# Nanobody substitutions against ApaG

The target was the bacterial Co2+/Mg2+ efflux protein ApaG.

Target sequence: MSVKNNNISIKVISHFVKSRSSPENSIFLFSYDVKIKNNGDSEVQLLSRYWHIQDGDGNVEEVRGPGVIGLQPLIKPRMTFEYSSFCPLKTPLGIMSGSYQMKLKSEETFDAPIPAFSLHATEHID

Starting nanobody, numbered sequentially: QVQLQESGGGLVQPGGSLRLSCAASGTDSSLDGMGWYRQAPGKERELVASISFGDITNYAESVEGRFTISRDNVKNTLYLQMNSLKPEDTAMYYCRDELTDSWGQGTQVTVSS

Structure prediction before any mutation:
Amino acid sequence: MSVKNNNISIKVISHFVKSRSSPENSIFLFSYDVKIKNNGDSEVQLLSRYWHIQDGDGNVEEVRGPGVIGLQPLIKPRMTFEYSSFCPLKTPLGIMSGSYQMKLKSEETFDAPIPAFSLHATEHID
Amino acid sequence: QVQLQESGGGLVQPGGSLRLSCAASGTDSSLDGMGWYRQAPGKERELVASISFGDITNYAESVEGRFTISRDNVKNTLYLQMNSLKPEDTAMYYCRDELTDSWGQGTQVTVSS
């Protein structure tokens, strides 16, 4: 039986990458930094990812794939795995959410939910 | 359009060190998210190390503790310091701009006694 997030804490911080964005061509690039903390007593392995990505026009893209950044990290008890990646949008605003599929030593799998977070382009002039 | 050029490869004995460089050029070039990959003969290209916009680094398990990725945003250059080299590190090494999926031409690293 699956247990909700199984003592996995996930925090995500996003950034607008102005230098790689082209608003005139409807390209708004964001990066996101993910921290995955294993608060449990047993190691877990990150097997796969799922992302639900909604842009400011309401268009949805879903991404599924093995691992993250080409890795399936083994996260020891009380340790944090940290990585970052990119998300291009056609709008200056969006929302991402998703889950990671994790594997316990028992070979049981569970999904660790990723709390929804905003993607927000910064267009300030000072 | 980003252009990437690797250098610093060569022949080295086991236990030796090399430092690879990747010079980035072109309009809008930056080192916001970069990676080093390698491909040994008969194998798929694999991630070796990555560095993010916020200086978060990740390493393949096989190289952790031995390799260090870094960047110099003034020189617009990505580095891979490779210590304690082993024969299984023999491969063509490529730098990649993760955003544009742009690759360099590669630099050969050969570790043999």

Binding was never measured, and every structure and outcome here is a computed prediction.

## Isoleucine 56 to proline

Changing isoleucine 56 to proline in CDR2 made the modelled interface deteriorate sharply. Ile56 had packed against the target's Asp33, Glu82 and Tyr83, and the variant could not be placed reliably. Proline offers less reach and constrains the backbone, either of which may have mattered.

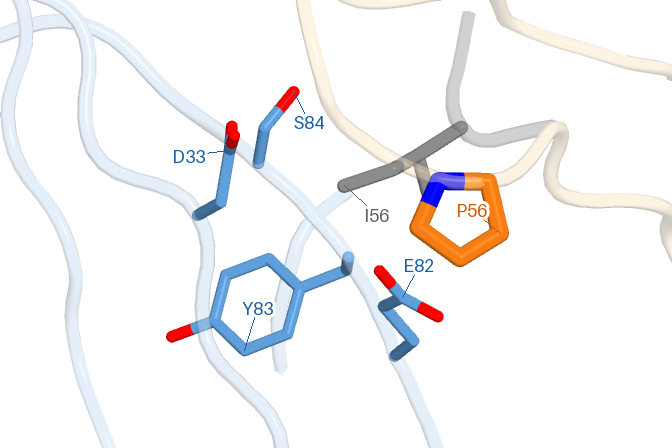
Isoleucine 56 to proline, overlaid on the earlier pose near the target's Asp33, Glu82 and Tyr83, with the old side chain gray, the new orange and the target blue. Each close-up shows one of several predicted models, with close polar atoms joined by dashes; some don't hold up in repeat predictions, and the text doesn't count them.

## Isoleucine 56 to lysine

Substituting lysine at the same position was expected to hurt greatly. Despite the target's two nearby acidic residues, no dependable complex emerged, suggesting that isoleucine's nonpolar packing mattered more than charge pairing.

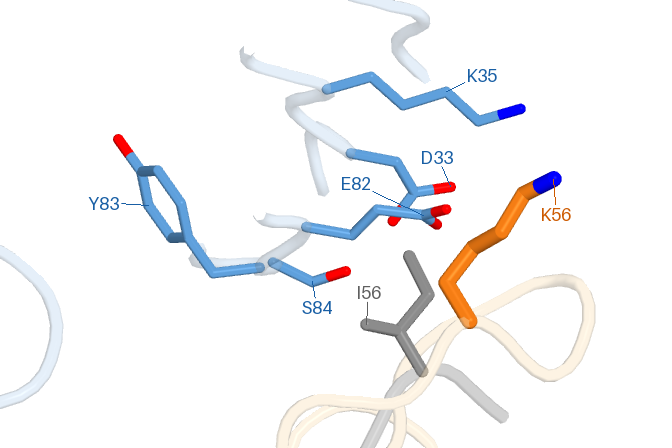
Isoleucine 56 to lysine, with the target's Asp33, Lys35 and Glu82.

## Serine 52 to threonine and isoleucine 56 to serine

With these two CDR2 substitutions, the modelled interface deteriorated severely. Ser52 had rested against the target's Ser84, and the variant's placement was uncertain. Losing Ile56 again could have been enough, but the effects were not separated.

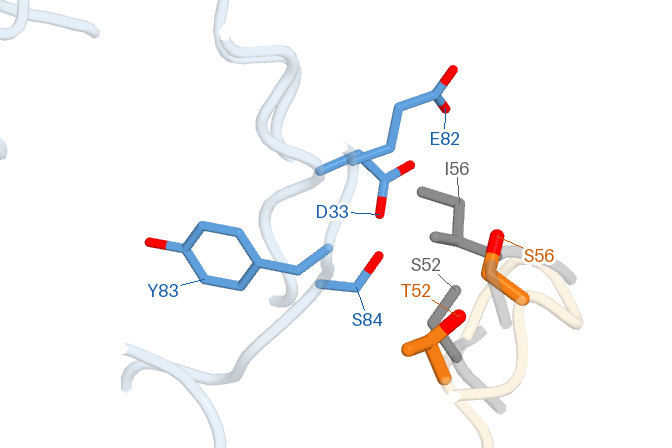
Serine 52 to threonine and isoleucine 56 to serine, with the target's Asp33, Glu82, Tyr83 and Ser84.

## Phenylalanine 53 to leucine

The modelled interface improved when CDR2 phenylalanine 53 became leucine. Phenylalanine had grazed the target's Ser31 and Ser84, whereas leucine lightly touched Val17 and Ser31. The binder's Asn58 also gained packing against the target's Leu71, so the smaller side chain may have let the loop settle. This became the best design so far.

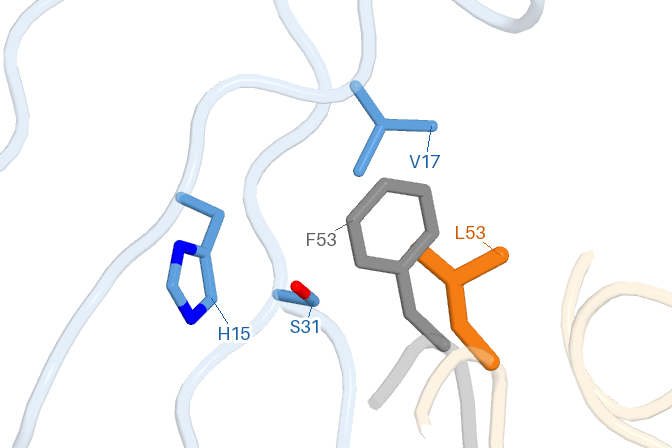
Phenylalanine 53 to leucine, with the target's His15, Val17 and Ser31.

## Serine 52 to aspartate and leucine 99 to glutamine

Together, these substitutions were expected to hurt badly. Ser52 had only brushed the target's Ser84, but Leu99 in CDR3 had packed against its Arg20, Leu29 and Phe86. No reliable arrangement was found, perhaps because glutamine was too polar for that patch or aspartate's charge was poorly accommodated.

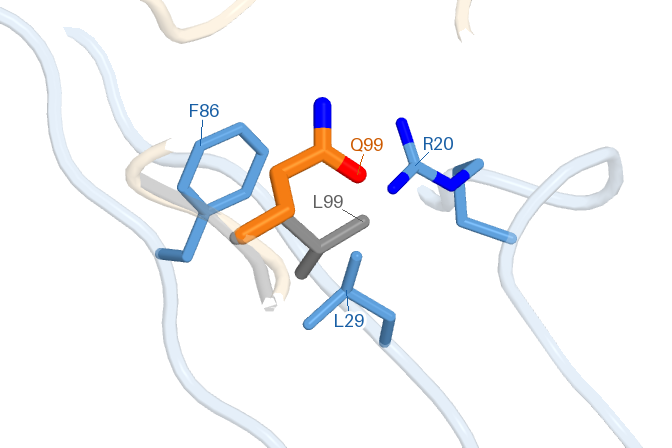
Leucine 99 to glutamine, overlaid on the earlier pose near the target's Arg20, Leu29 and Phe86.

## Glutamate 98 to tyrosine

A large deterioration of the modelled interface followed the change of CDR3 glutamate 98 to tyrosine. Glu98 had made no consistent target contact, so lost contacts did not explain why the variant's position became uncertain.

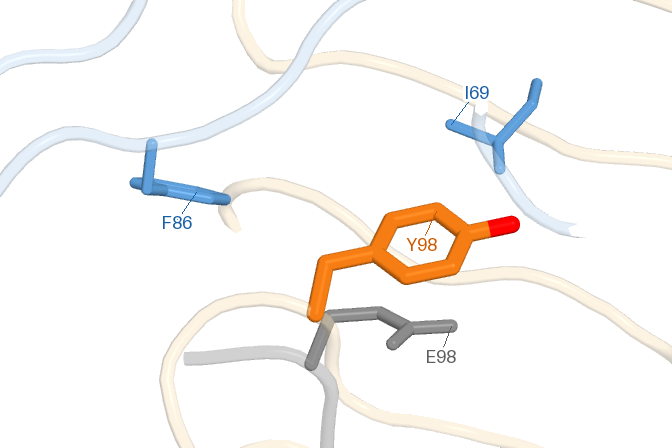
Glutamate 98 to tyrosine, with the target's Ile69 and Phe86.

## Leucine 53 to phenylalanine and leucine 99 to phenylalanine

This pair was expected to hurt considerably, and it yielded no trustworthy complex. It undid the earlier gain at binder position 53 and put a rigid ring where Leu99 had fitted against the target's Arg20, Leu29 and Phe86. Both may have contributed.

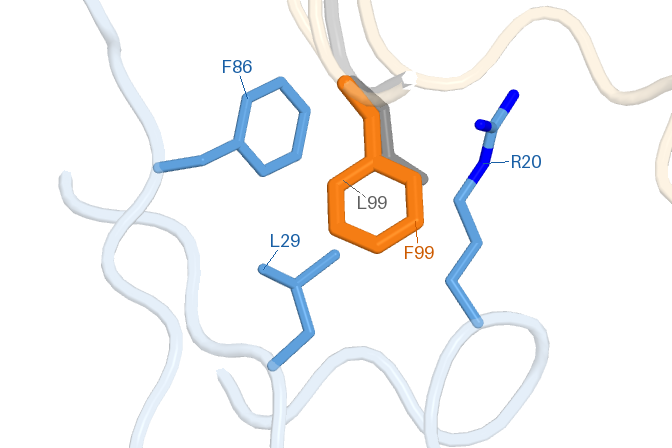
Leucine 99 to phenylalanine, with the target's Arg20, Leu29 and Phe86.

## Tyrosine 59 to tryptophan

Replacing CDR2 tyrosine 59 with tryptophan caused the modelled interface to deteriorate greatly. Tyr59 had only skimmed the target's Leu71, which hardly accounted for the loss of a reliable placement. The larger ring may have disturbed the nanobody itself.

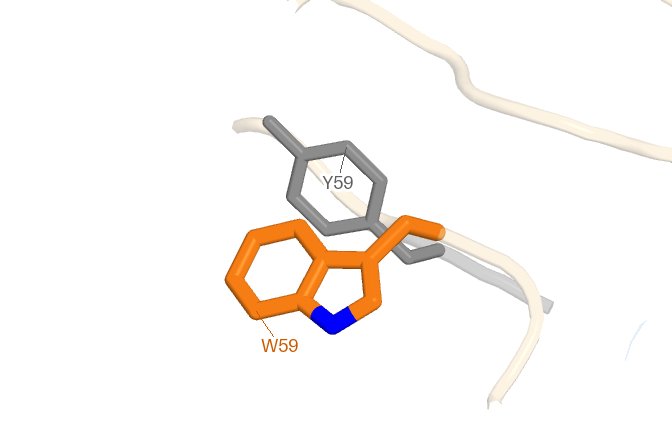
Tyrosine 59 to tryptophan, with no target residue near enough to draw.

## Aspartate 32 to serine

In CDR1, changing aspartate 32 to serine was expected to hurt severely. Asp32 had formed a salt bridge with the target's Arg20, which a short, neutral serine could not reproduce. The predicted docking became unreliable.

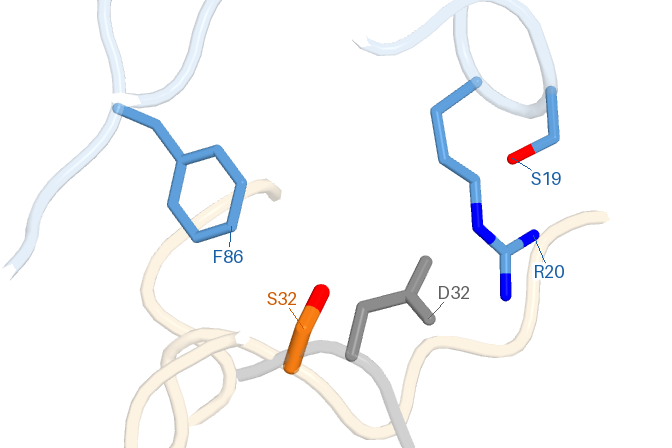
Aspartate 32 to serine, with the target's Ser19, Arg20 and Phe86.

## Aspartate 28 to glutamine

The modelled interface deteriorated with aspartate 28 changed to glutamine, also in CDR1. Aspartate had made marginal contact with the target's Arg20, and glutamine packed against it. The closer contact may not have compensated for removing a negative charge near arginine.

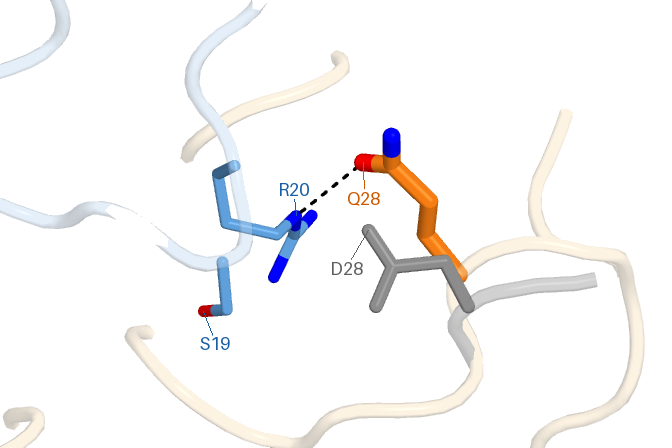
Aspartate 28 to glutamine, with the target's Ser19 and Arg20.

## Aspartate 32 to asparagine

Changing aspartate 32 to asparagine was expected to hurt a great deal. Asparagine kept roughly the same shape but could not form the salt bridge to the target's Arg20, and no convincing complex resulted. Together with the serine variant, this pointed to the charge as the important feature.

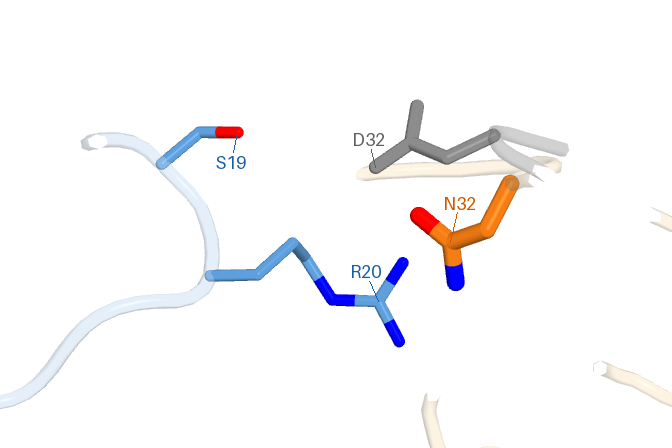
Aspartate 32 to asparagine, overlaid on the earlier pose near the target's Ser19 and Arg20.

## Asparagine 58 to valine and leucine 99 to tyrosine

Under these two substitutions the modelled interface deteriorated sharply. Asn58 in CDR2 had packed against the target's Ile69, Leu71 and Phe81 and hydrogen-bonded to its Glu82 backbone. Valine's side chain could not make that bond, while tyrosine added bulk in place of Leu99. Either could have left the placement in doubt.

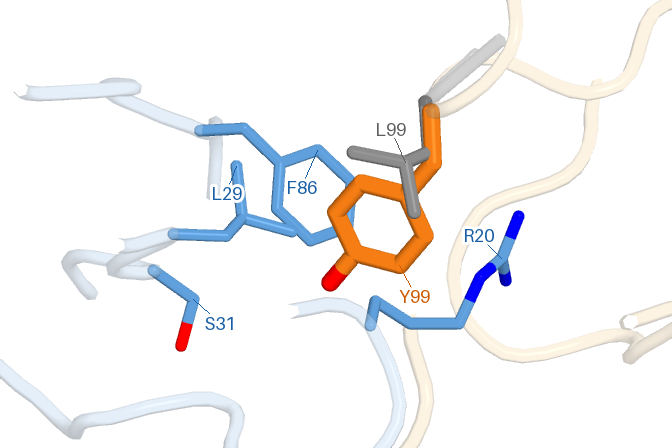
Leucine 99 to tyrosine, overlaid on the earlier pose near the target's Arg20, Leu29 and Phe86.

## Leucine 53 to asparagine and glutamate 98 to tyrosine

This combination was expected to hurt heavily. Leu53 had lightly touched the target's Val17 and Ser31, and the variant had no dependable position. Since Tyr98 alone had done the same, little could be concluded about Asn53.

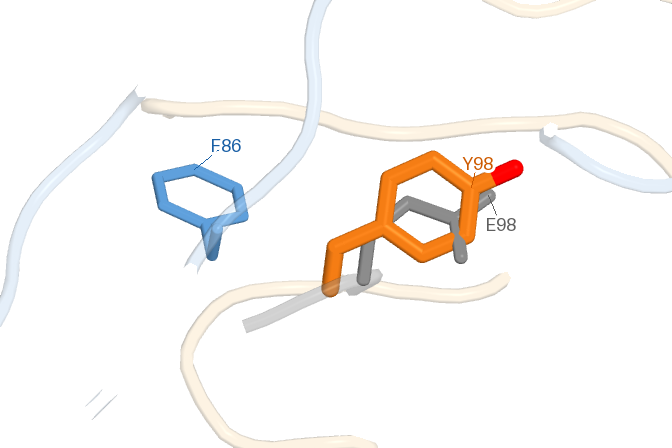
Glutamate 98 to tyrosine, overlaid on the earlier pose near the target's Phe86.

## Serine 29 to alanine and glycine 54 to serine

These substitutions, in CDR1 and CDR2 respectively, improved the modelled interface. Binder position 29 had no consistent target contact before or after. Gly54 had none either, but Ser54 hydrogen-bonded to the target's Asp33. That bond was a plausible cause, although neither substitution was tested alone. Both were carried forward in the best design so far.

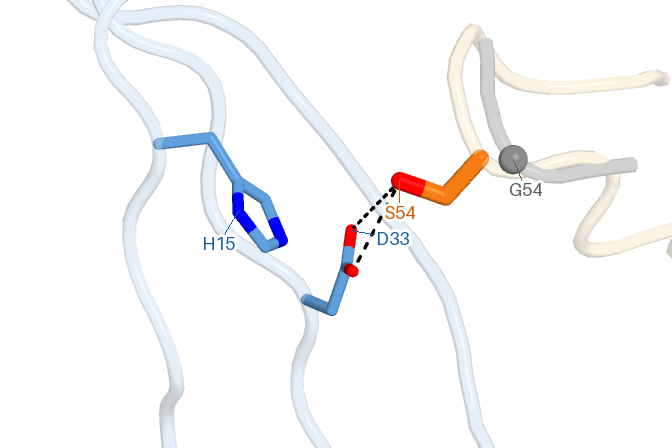
Glycine 54 to serine, with the target's His15 and Asp33.

## Glycine 33 to phenylalanine

Changing CDR1 glycine 33 to phenylalanine was expected to help greatly. Glycine had scarcely reached the target's Phe86, whereas the ring packed against its Ser31, Ser84, Ser85 and Phe86. The binder's Glu98 also began packing on that phenylalanine. The ring probably filled space above the target's small serine side chains, and this variant became the best design so far.

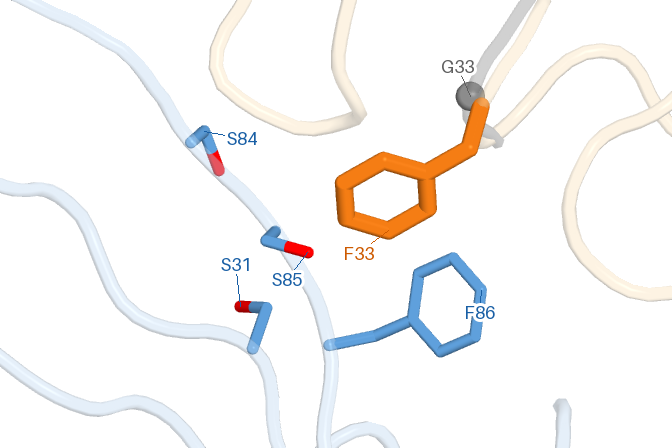
Glycine 33 to phenylalanine, with the target's Ser31, Ser84, Ser85 and Phe86.

## Asparagine 58 to isoleucine and threonine 100 to aspartate

The modelled interface deteriorated greatly with this pair. Ile58 kept the packing on the target's Ile69 and Phe81 and added Leu71 and Tyr83, but lost the hydrogen bond to the Glu82 backbone. Binder position 100, in CDR3, only grazed the target's Arg20 either way.

Elsewhere, the binder's Glu98 lost its packing on the target's Phe86. New polar contacts linked the binder's Ser30 backbone and Asp97 to the target's Arg20, and its Asp32 to the target's Ser19. These gains may not have offset the missing Glu82 bond, though neither substitution was isolated.

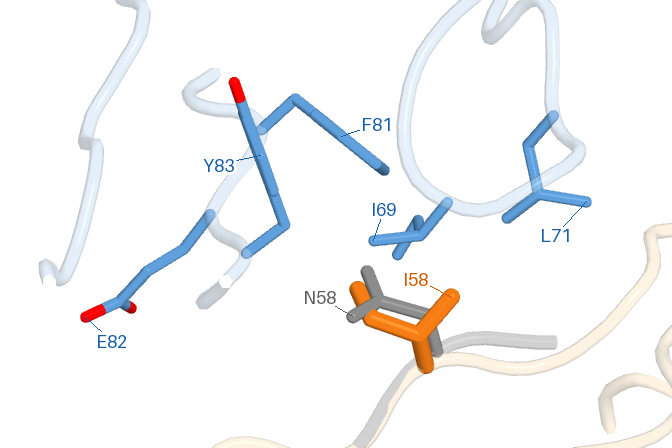
Asparagine 58 to isoleucine, with the target's Ile69, Leu71, Phe81, Glu82 and Tyr83.

## Leucine 99 to tyrosine

On its own, changing leucine 99 to tyrosine was expected to hurt. Like leucine, tyrosine packed against the target's Arg20, Leu29 and Phe86, but the binder's Phe33 lost its packing on the target's Ser84. Around the target's Arg20, the binder's Ser30 switched to a backbone hydrogen bond, Asp32 gained packing and Asp97 formed a salt bridge. The larger ring may have nudged the nanobody into a poorer fit.

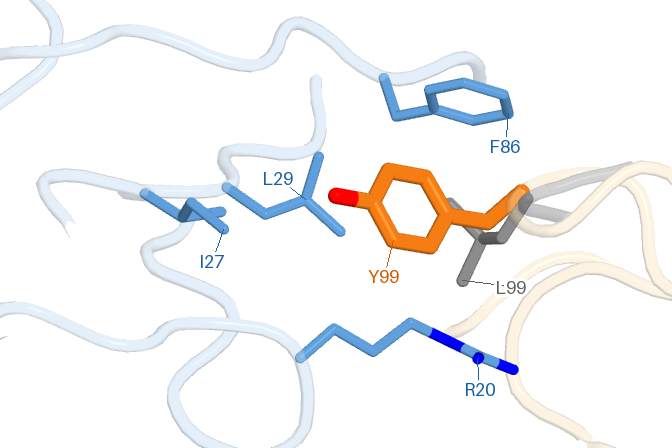
Leucine 99 to tyrosine, with the target's Arg20, Ile27, Leu29 and Phe86.

## What the predictions favored

The best design overall combined serine 29 to alanine, glycine 33 to phenylalanine, phenylalanine 53 to leucine and glycine 54 to serine. Its modelled interface was confidently predicted and much improved over the start.

Final sequence: QVQLQESGGGLVQPGGSLRLSCAASGTDASLDFMGWYRQAPGKERELVASISLSDITNYAESVEGRFTISRDNVKNTLYLQMNSLKPEDTAMYYCRDELTDSWGQGTQVTVSS

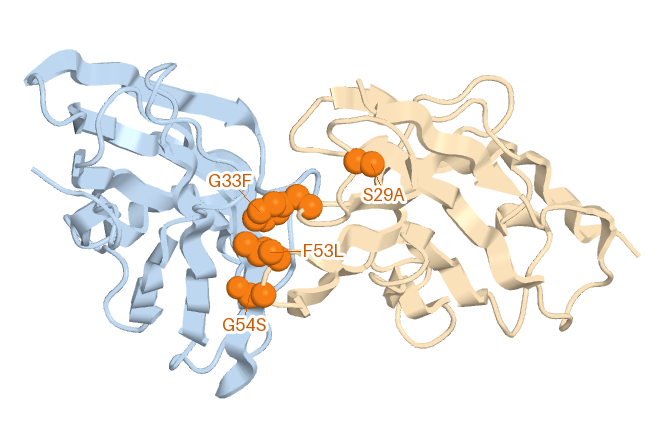
The whole final complex, with the target pale blue, the binder pale orange and side chains that differ from the start as orange spheres.

The predictions favored an aromatic ring at binder position 33, over the target's Ser31 and Ser84 to Phe86. Around it they favored aliphatic side chains: Leu53 on the target's Val17, Ile56 on its Asp33, Glu82 and Tyr83, and Leu99 on its Arg20, Leu29 and Phe86. The framework's Leu47 also packed against the target's Leu71.

Among polar contacts, the clearest preference was for a negative charge at binder position 32, facing the target's Arg20, which also hydrogen-bonded to the binder's Ser30. Support was less direct for the binder's Ser54 and Asn58, which bonded to the target's Asp33 and Glu82 backbone respectively.

The predictions argued against neutralizing the binder's Asp28 or Asp32, replacing Ile56 with proline or a polar residue, and putting tryptophan at 59 or tyrosine at 98 or 99. Extra contacts did not reliably improve the modelled interface when they displaced existing ones.